Engineer: The target is a Cyanobacteriota protein containing an RNA polymerase sigma-70 region 4 domain: MLPDEVVAVECLKGDLRALLEQLPELQGQVMRMRYGIEDGEPMSLTAIGRHLGISRDRVRNLERDGLANLRRRREAVQAYVAS

The starting design is a 69-residue minibinder: SDEEIDEDIIFSYLHIFIAEFQELDEKGEASEEIFEKLVKKYKKRLKDHGVDTKKAEEQFKKLKKRLLQ

Structure prediction before any mutation:
Amino acid sequence: MLPDEVVAVECLKGDLRALLEQLPELQGQVMRMRYGIEDGEPMSLTAIGRHLGISRDRVRNLERDGLANLRRRREAVQAYVAS
Amino acid sequence: SDEEIDEDIIFSYLHIFIAEFQELDEKGEASEEIFEKLVKKYKKRLKDHGVDTKKAEEQFKKLKKRLLQ
Repeated sequence: MLPDEVVAVECLKGDLRALLEQLPELQGQVMRMRYGIEDGEPMSLTAIGRHLGISRDRVRNLERDGLANLRRRREAVQAYVAS
Repeated sequence: SDEEIDEDIIFSYLHIFIAEFQELDEKGEASEEIFEKLVKKYKKRLKDHGVDTKKAEEQFKKLKKRLLQ
């Protein structure tokens, strides 16, 4: 059974998850780990690099690109906060 | 630039903050005390992410008005 509280909780997190799924796969993986989206604590660039077998600089570039891809959604959060 | 990246990081964490606070509100657990605990939590996450938390102070003030009136 899906209580109404569970559905309401998933709305905002589900929106962010859907956005991350639209990114190139490696970019999305980095973003989820960097921000702690998959039930974990946020990870450092170094820890992500060790986990994925890529350099810390590559992880930084992937995060930068992921943030740029999500910039449109930043405007929605800014509007919510300002209202 | 560094300022643009910092803003992206700040608003990403604000998005997650709002989701977490709304979850607590739906459980009847939201309060000013809990709000301030979450502010401390997400200021720490911003700091660990390399962002000066002073850059987010205005956003947390606006959230307080929005979520607590």

Where do they meet?

Analyst: On a mostly helical surface. The binder's helix 1 runs from the target's R71 and R74, past Y35, to a nonpolar patch around L12, L16 and V77. Helix 2 reaches the target's R34, E41, P42 and E63, and helix 3 lies against its Y80 and V81. All structures and binding effects here are computed rather than measured, so experiments might disagree.

Engineer: Each round is compared with the parent, the best design so far. Would you keep or drop the binder swap Y13->D, in helix 1?

Analyst: Drop it; predicted binding suffers. The tyrosine rests against the target's Y35, and with aspartate there the binder cannot be placed reliably. Trading an aromatic ring for a short, charged group probably removes useful packing.

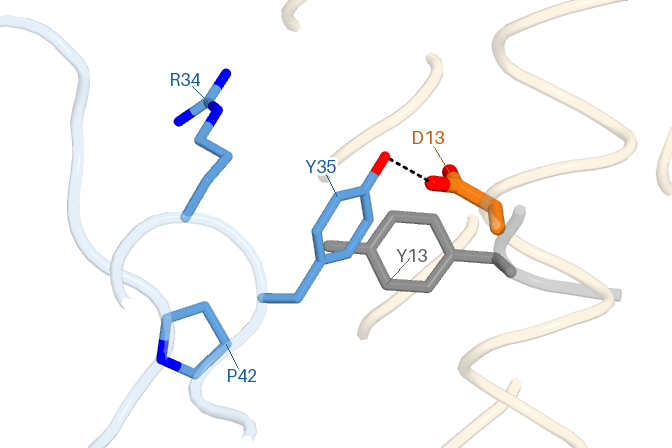
Y13->D near target R34, Y35 and P42, with the old side chain gray, the new one orange and target residues blue. The close-ups each come from a single predicted structure, whose polar contacts are dashed; some don't hold up in repeat predictions, and the text doesn't count them.

Engineer: Good or bad for binding: R45->Y, in helix 2?

Analyst: Good, by prediction, and it becomes the parent. Arginine forms a salt bridge with the target's E41 and touches P42. Tyrosine hydrogen-bonds to E41 and lies against both residues. Its ring may cover this loop better while its hydroxyl preserves a polar link.

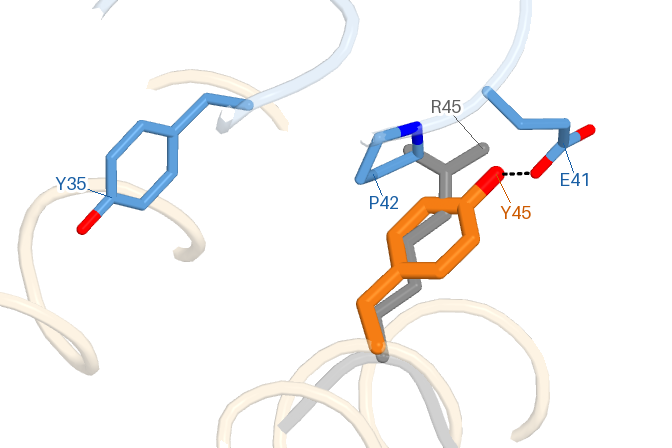
R45->Y beside target Y35, E41 and P42.

Engineer: How does A19->I, in helix 1, change binding?

Analyst: It erodes predicted binding, so the parent stays. Alanine only grazes the target's K13, whereas isoleucine presses on K13 and L16. The binder's I9 and S12 gain contacts, but its E4 and D8 lose their salt bridges to target R71. In this parent, the added bulk may improve the local fit at the expense of those distant pairings.

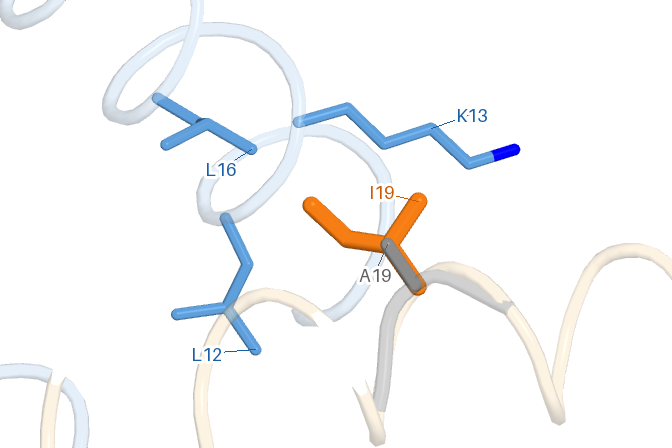
A19->I near target L12, K13 and L16, with the old binder laid onto the new pose.

Engineer: Rate Y13->F with H15->L, both in helix 1, as positive, negative or null for affinity.

Analyst: Strongly negative, the predictions say, and neither is kept. In the parent, Y13 touches the target's Y35 and P42. H15 sits among target L12, D15, L16 and V77 and hydrogen-bonds to the L12 backbone. Both swaps remove polar groups, but the variant has no trustworthy bound arrangement, and this round cannot divide the blame.

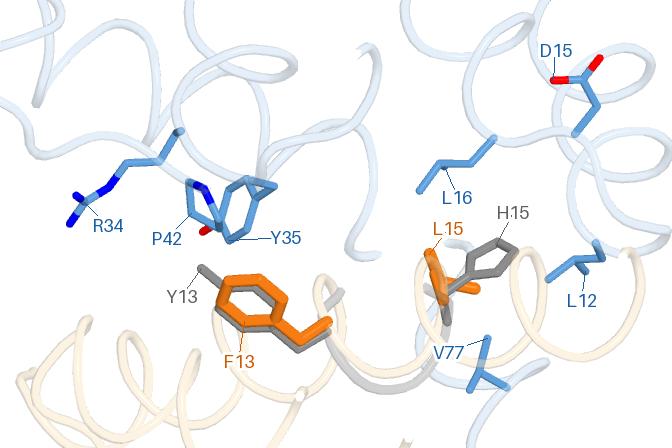
Y13->F and H15->L among target L12, L16, Y35, P42 and V77.

Engineer: Would you keep a variant with S12->I and A19->I, both in helix 1?

Analyst: Keep it; modelled binding improves, and both swaps enter the parent. I12 lies against the target's Y35, as serine does, and I19 reaches target K13 and L16. The binder's Q22 gains contact with target M1 and V9, though its E26 nears the target's like-charged E10. Only S12->I separates this design from the A19->I variant, so it earns the credit in this background, perhaps by giving Y35 a larger nonpolar partner. Whether I19 helps alongside it is unknown.

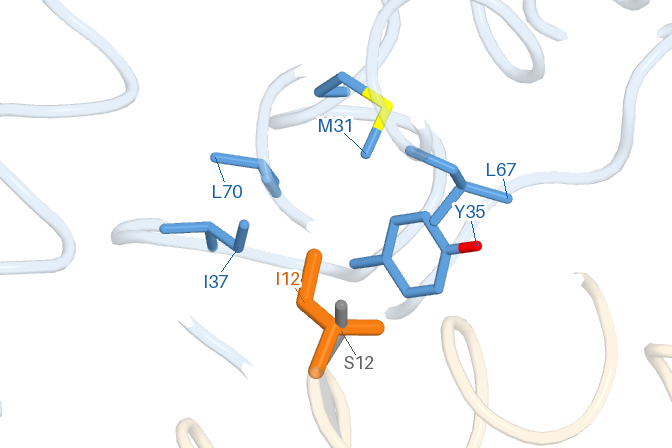
S12->I among target M31, Y35, I37, L67 and L70.

Engineer: Good or bad: H15->Y in helix 1 with H49->D in helix 2?

Analyst: Very bad for predicted binding, so both go. Tyrosine retains H15's packing and its hydrogen bond to the target's L12 backbone. H49 hydrogen-bonds to target R34 and E63 and leans on R34 and Y35, whereas aspartate only pairs with R34. An acid near E63 may be unfavorable, but neither swap is isolated, and the binder's F11 and R66 also lose contacts.

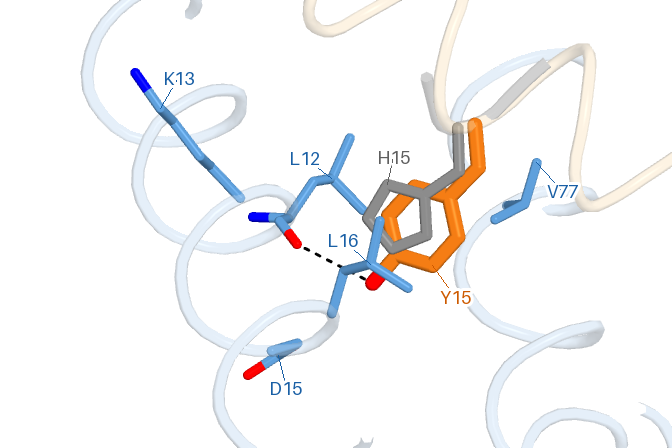
H15->Y among target L12, K13, D15, L16 and V77.

Engineer: What does D25->K, late in helix 1, do?

Analyst: It boosts computed binding and carries forward. Aspartate only brushes the target's M1, and lysine has no lasting partner. Elsewhere, the binder's E23 gains a salt bridge to target K13, and its E7 a backbone hydrogen bond to target R74. The benefit may be indirect, with lysine easing the negative charge on an acidic stretch of the binder.

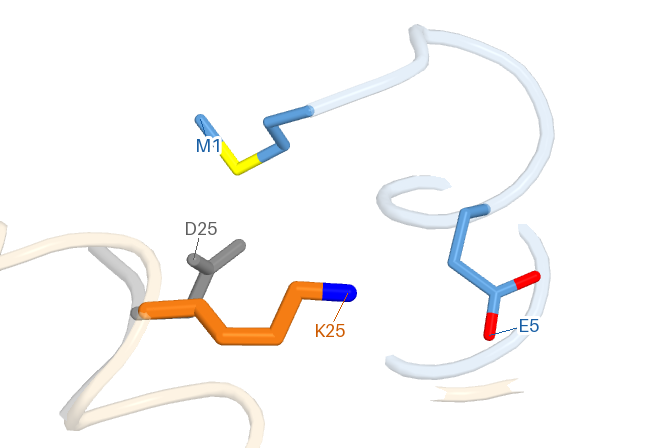
D25->K with target M1 and E5.

Engineer: How would you rate H15->L alone for affinity?

Analyst: Strongly negative, by prediction; the parent stands. Leucine still touches the target's L12 and L16 but loses V77 and the hydrogen bond to the L12 backbone. Despite its nonpolar lining, this spot seems to prefer a ring that can also hydrogen-bond.

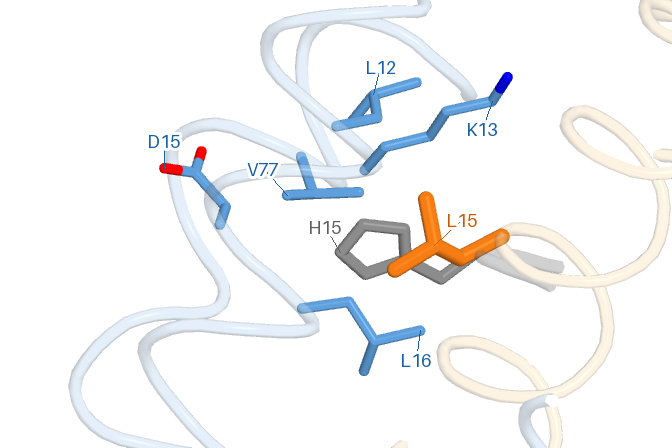
H15->L among target L12, K13, D15, L16 and V77.

Engineer: Keep or drop E4->W in helix 1 with Y45->V in helix 2?

Analyst: Drop them; predicted binding suffers badly. Tryptophan lies against the target's R71 but gives up glutamate's salt bridge. Valine loses the hydrogen bond to target E41 and scarcely reaches P42, and the binder's H49 loses its bond to target R34. Either swap could be responsible.

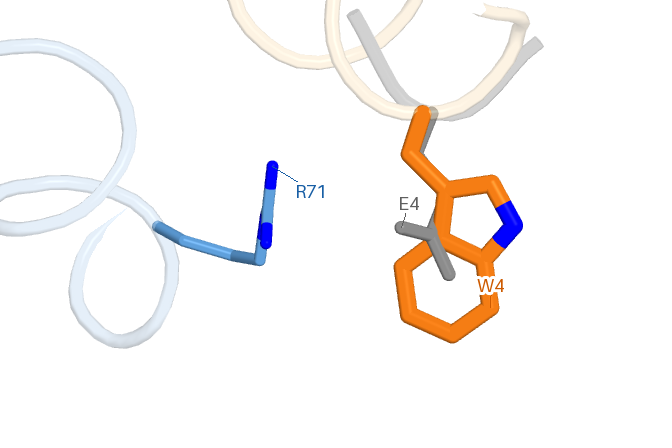
E4->W beside target R71.

Engineer: Good or bad: H15->L in helix 1 together with R66->Q in helix 3?

Analyst: Very bad, as modelled, and neither stays. Leucine now touches only the target's L12. R66 forms a salt bridge with target E5 and hydrogen-bonds to S83 and the Y80 backbone, while glutamine merely skims E5. Since H15->L is very costly alone, glutamine's share is unclear.

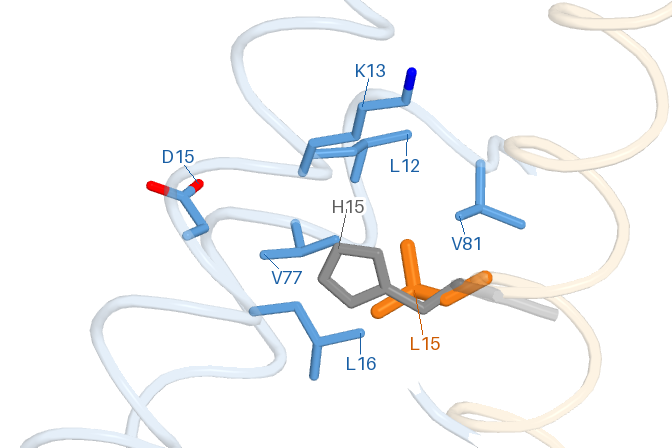
H15->L near target L12, L16, V77 and V81.

Engineer: How do Y13->V and E26->M, both in helix 1, change binding?

Analyst: They sharply erode predicted binding and are dropped. Methionine removes a like charge near the target's E10, but valine removes the ring that meets target Y35 and P42. No dependable complex emerges. That echoes the other variants lacking Y13, though it does not clear methionine.

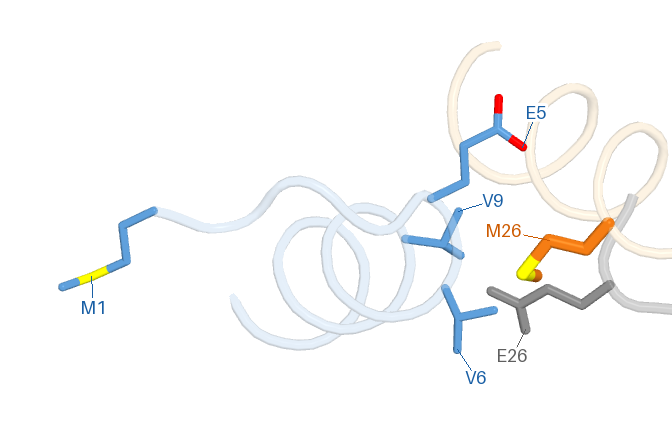
E26->M near target M1, E5, V6 and V9.

Engineer: Rate E4->Y, early in helix 1, for affinity.

Analyst: About null, by prediction, so the parent keeps E4. Tyrosine replaces the salt bridge to the target's R71 with a hydrogen bond and packing against the same residue, apparently an even trade.

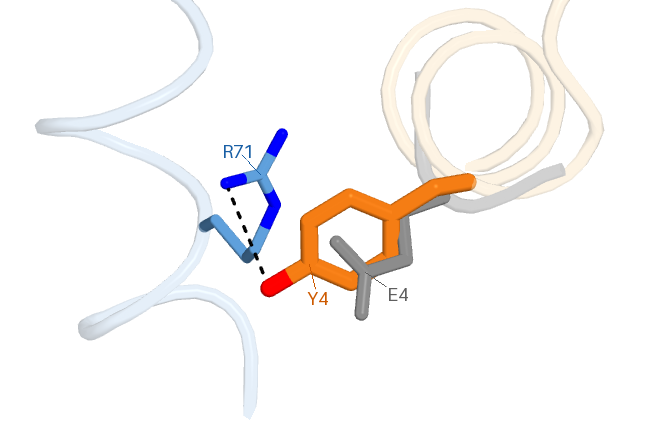
E4->Y beside target R71.

Engineer: Would you keep E26->I, late in helix 1?

Analyst: Drop it; computed binding suffers. Isoleucine removes the charge near the target's E10 and settles against its M1, V6 and V9, so the local contacts don't explain the result. The cost may lie elsewhere, as the binder's E7 and H49 lose hydrogen bonds to target R74 and R34.

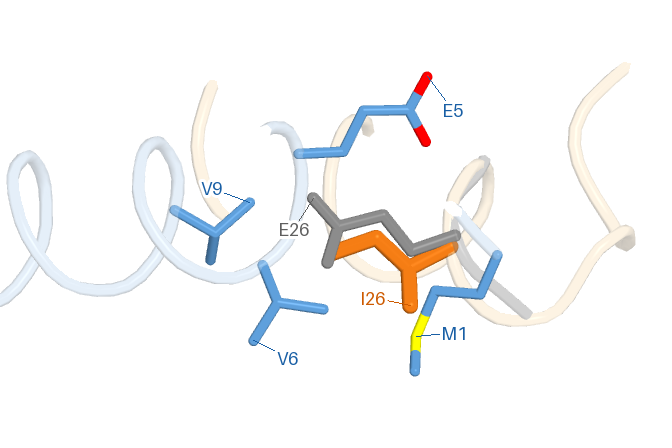
E26->I near target M1, E5, V6 and V9, with the old binder laid onto the new pose.

Engineer: Good or bad for binding: I9->G, in helix 1?

Analyst: Very bad, the predictions say, so I9 stays. Isoleucine nestles against the target's Y35 and L67, which glycine hardly reaches. Glycine probably leaves a gap and may also loosen the helix.

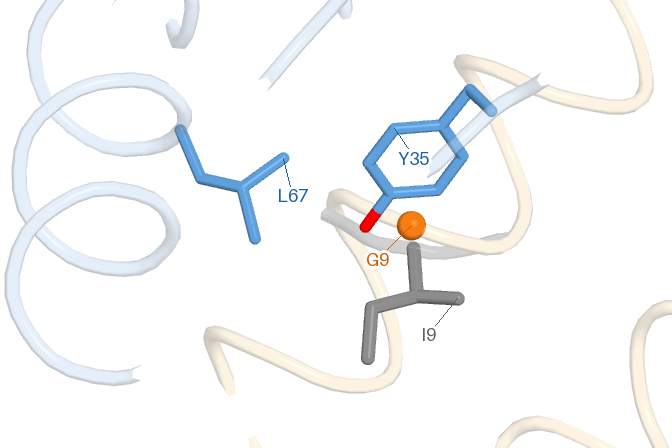
I9->G beside target Y35 and L67.

Engineer: Briefly, how does D8->W, in helix 1, affect binding?

Analyst: It greatly erodes modelled binding and is discarded. Aspartate forms salt bridges with the target's R71 and R74. Tryptophan lies against target L70, R71 and R74 without pairing with the arginines' charges, and the binder's I9 loses contact with target Y35 and L67. The bulky ring may push its neighbor away.

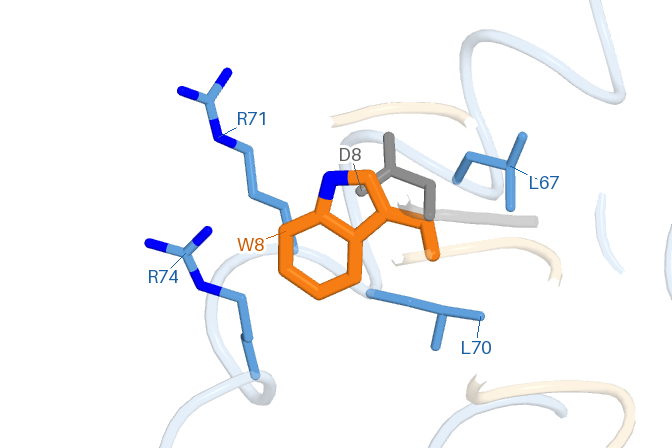
D8->W among target L67, L70, R71 and R74.

Engineer: Positive, negative or null for affinity: R66->W, in helix 3?

Analyst: Negative, by prediction; the parent is unchanged. Arginine links the target's E5, Y80 and S83, while tryptophan finds no stable partner. The binder shifts, and its E7 loses its bonds to target R74. Arginine's reach and charge probably help hold the binder in position.

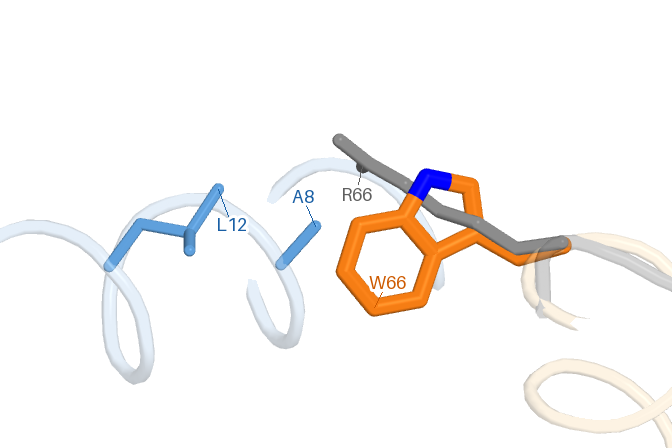
R66->W near target A8 and L12, with the old binder laid onto the new pose.

Engineer: Which design comes out best?

Analyst: The one carrying S12->I, A19->I, D25->K and R45->Y, predicted to bind far better than the start: SDEEIDEDIIFIYLHIFIIEFQELKEKGEASEEIFEKLVKKYKKYLKDHGVDTKKAEEQFKKLKKRLLQ

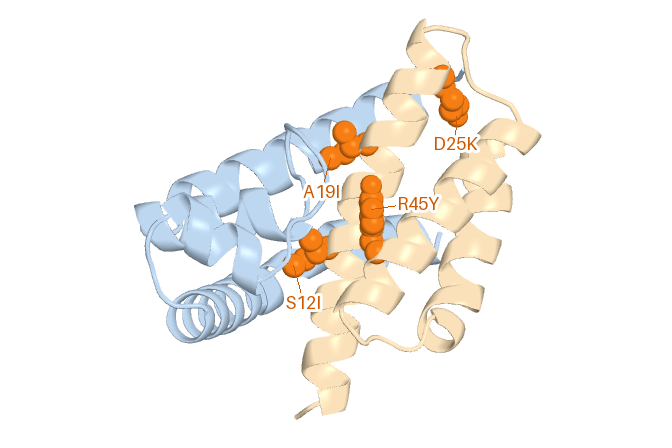
The final complex, with the target pale blue, the binder pale orange and side chains changed from the start as orange spheres.

Engineer: What does this target want from a binder?

Analyst: The predictions favor a helix 1 with an acid at 8 facing the target's R71 and R74, nonpolar side chains at 9 and 12 and tyrosine at 13 around target Y35, and histidine at 15 bonding to the target's L12 backbone. They also favor tyrosine at 45 against the target's E41 and P42, arginine at 66 near its E5, and lysine over aspartate at 25. Histidine at 49 looks worth keeping, though it is never changed alone, and position 4 accepts glutamate or tyrosine.

They disfavor leucine at 15, glycine at 9, aspartate at 13 and tryptophan at 8 or 66. Extra nonpolar contact, as at 19 or 26, is no guarantee of improvement when polar links elsewhere are lost.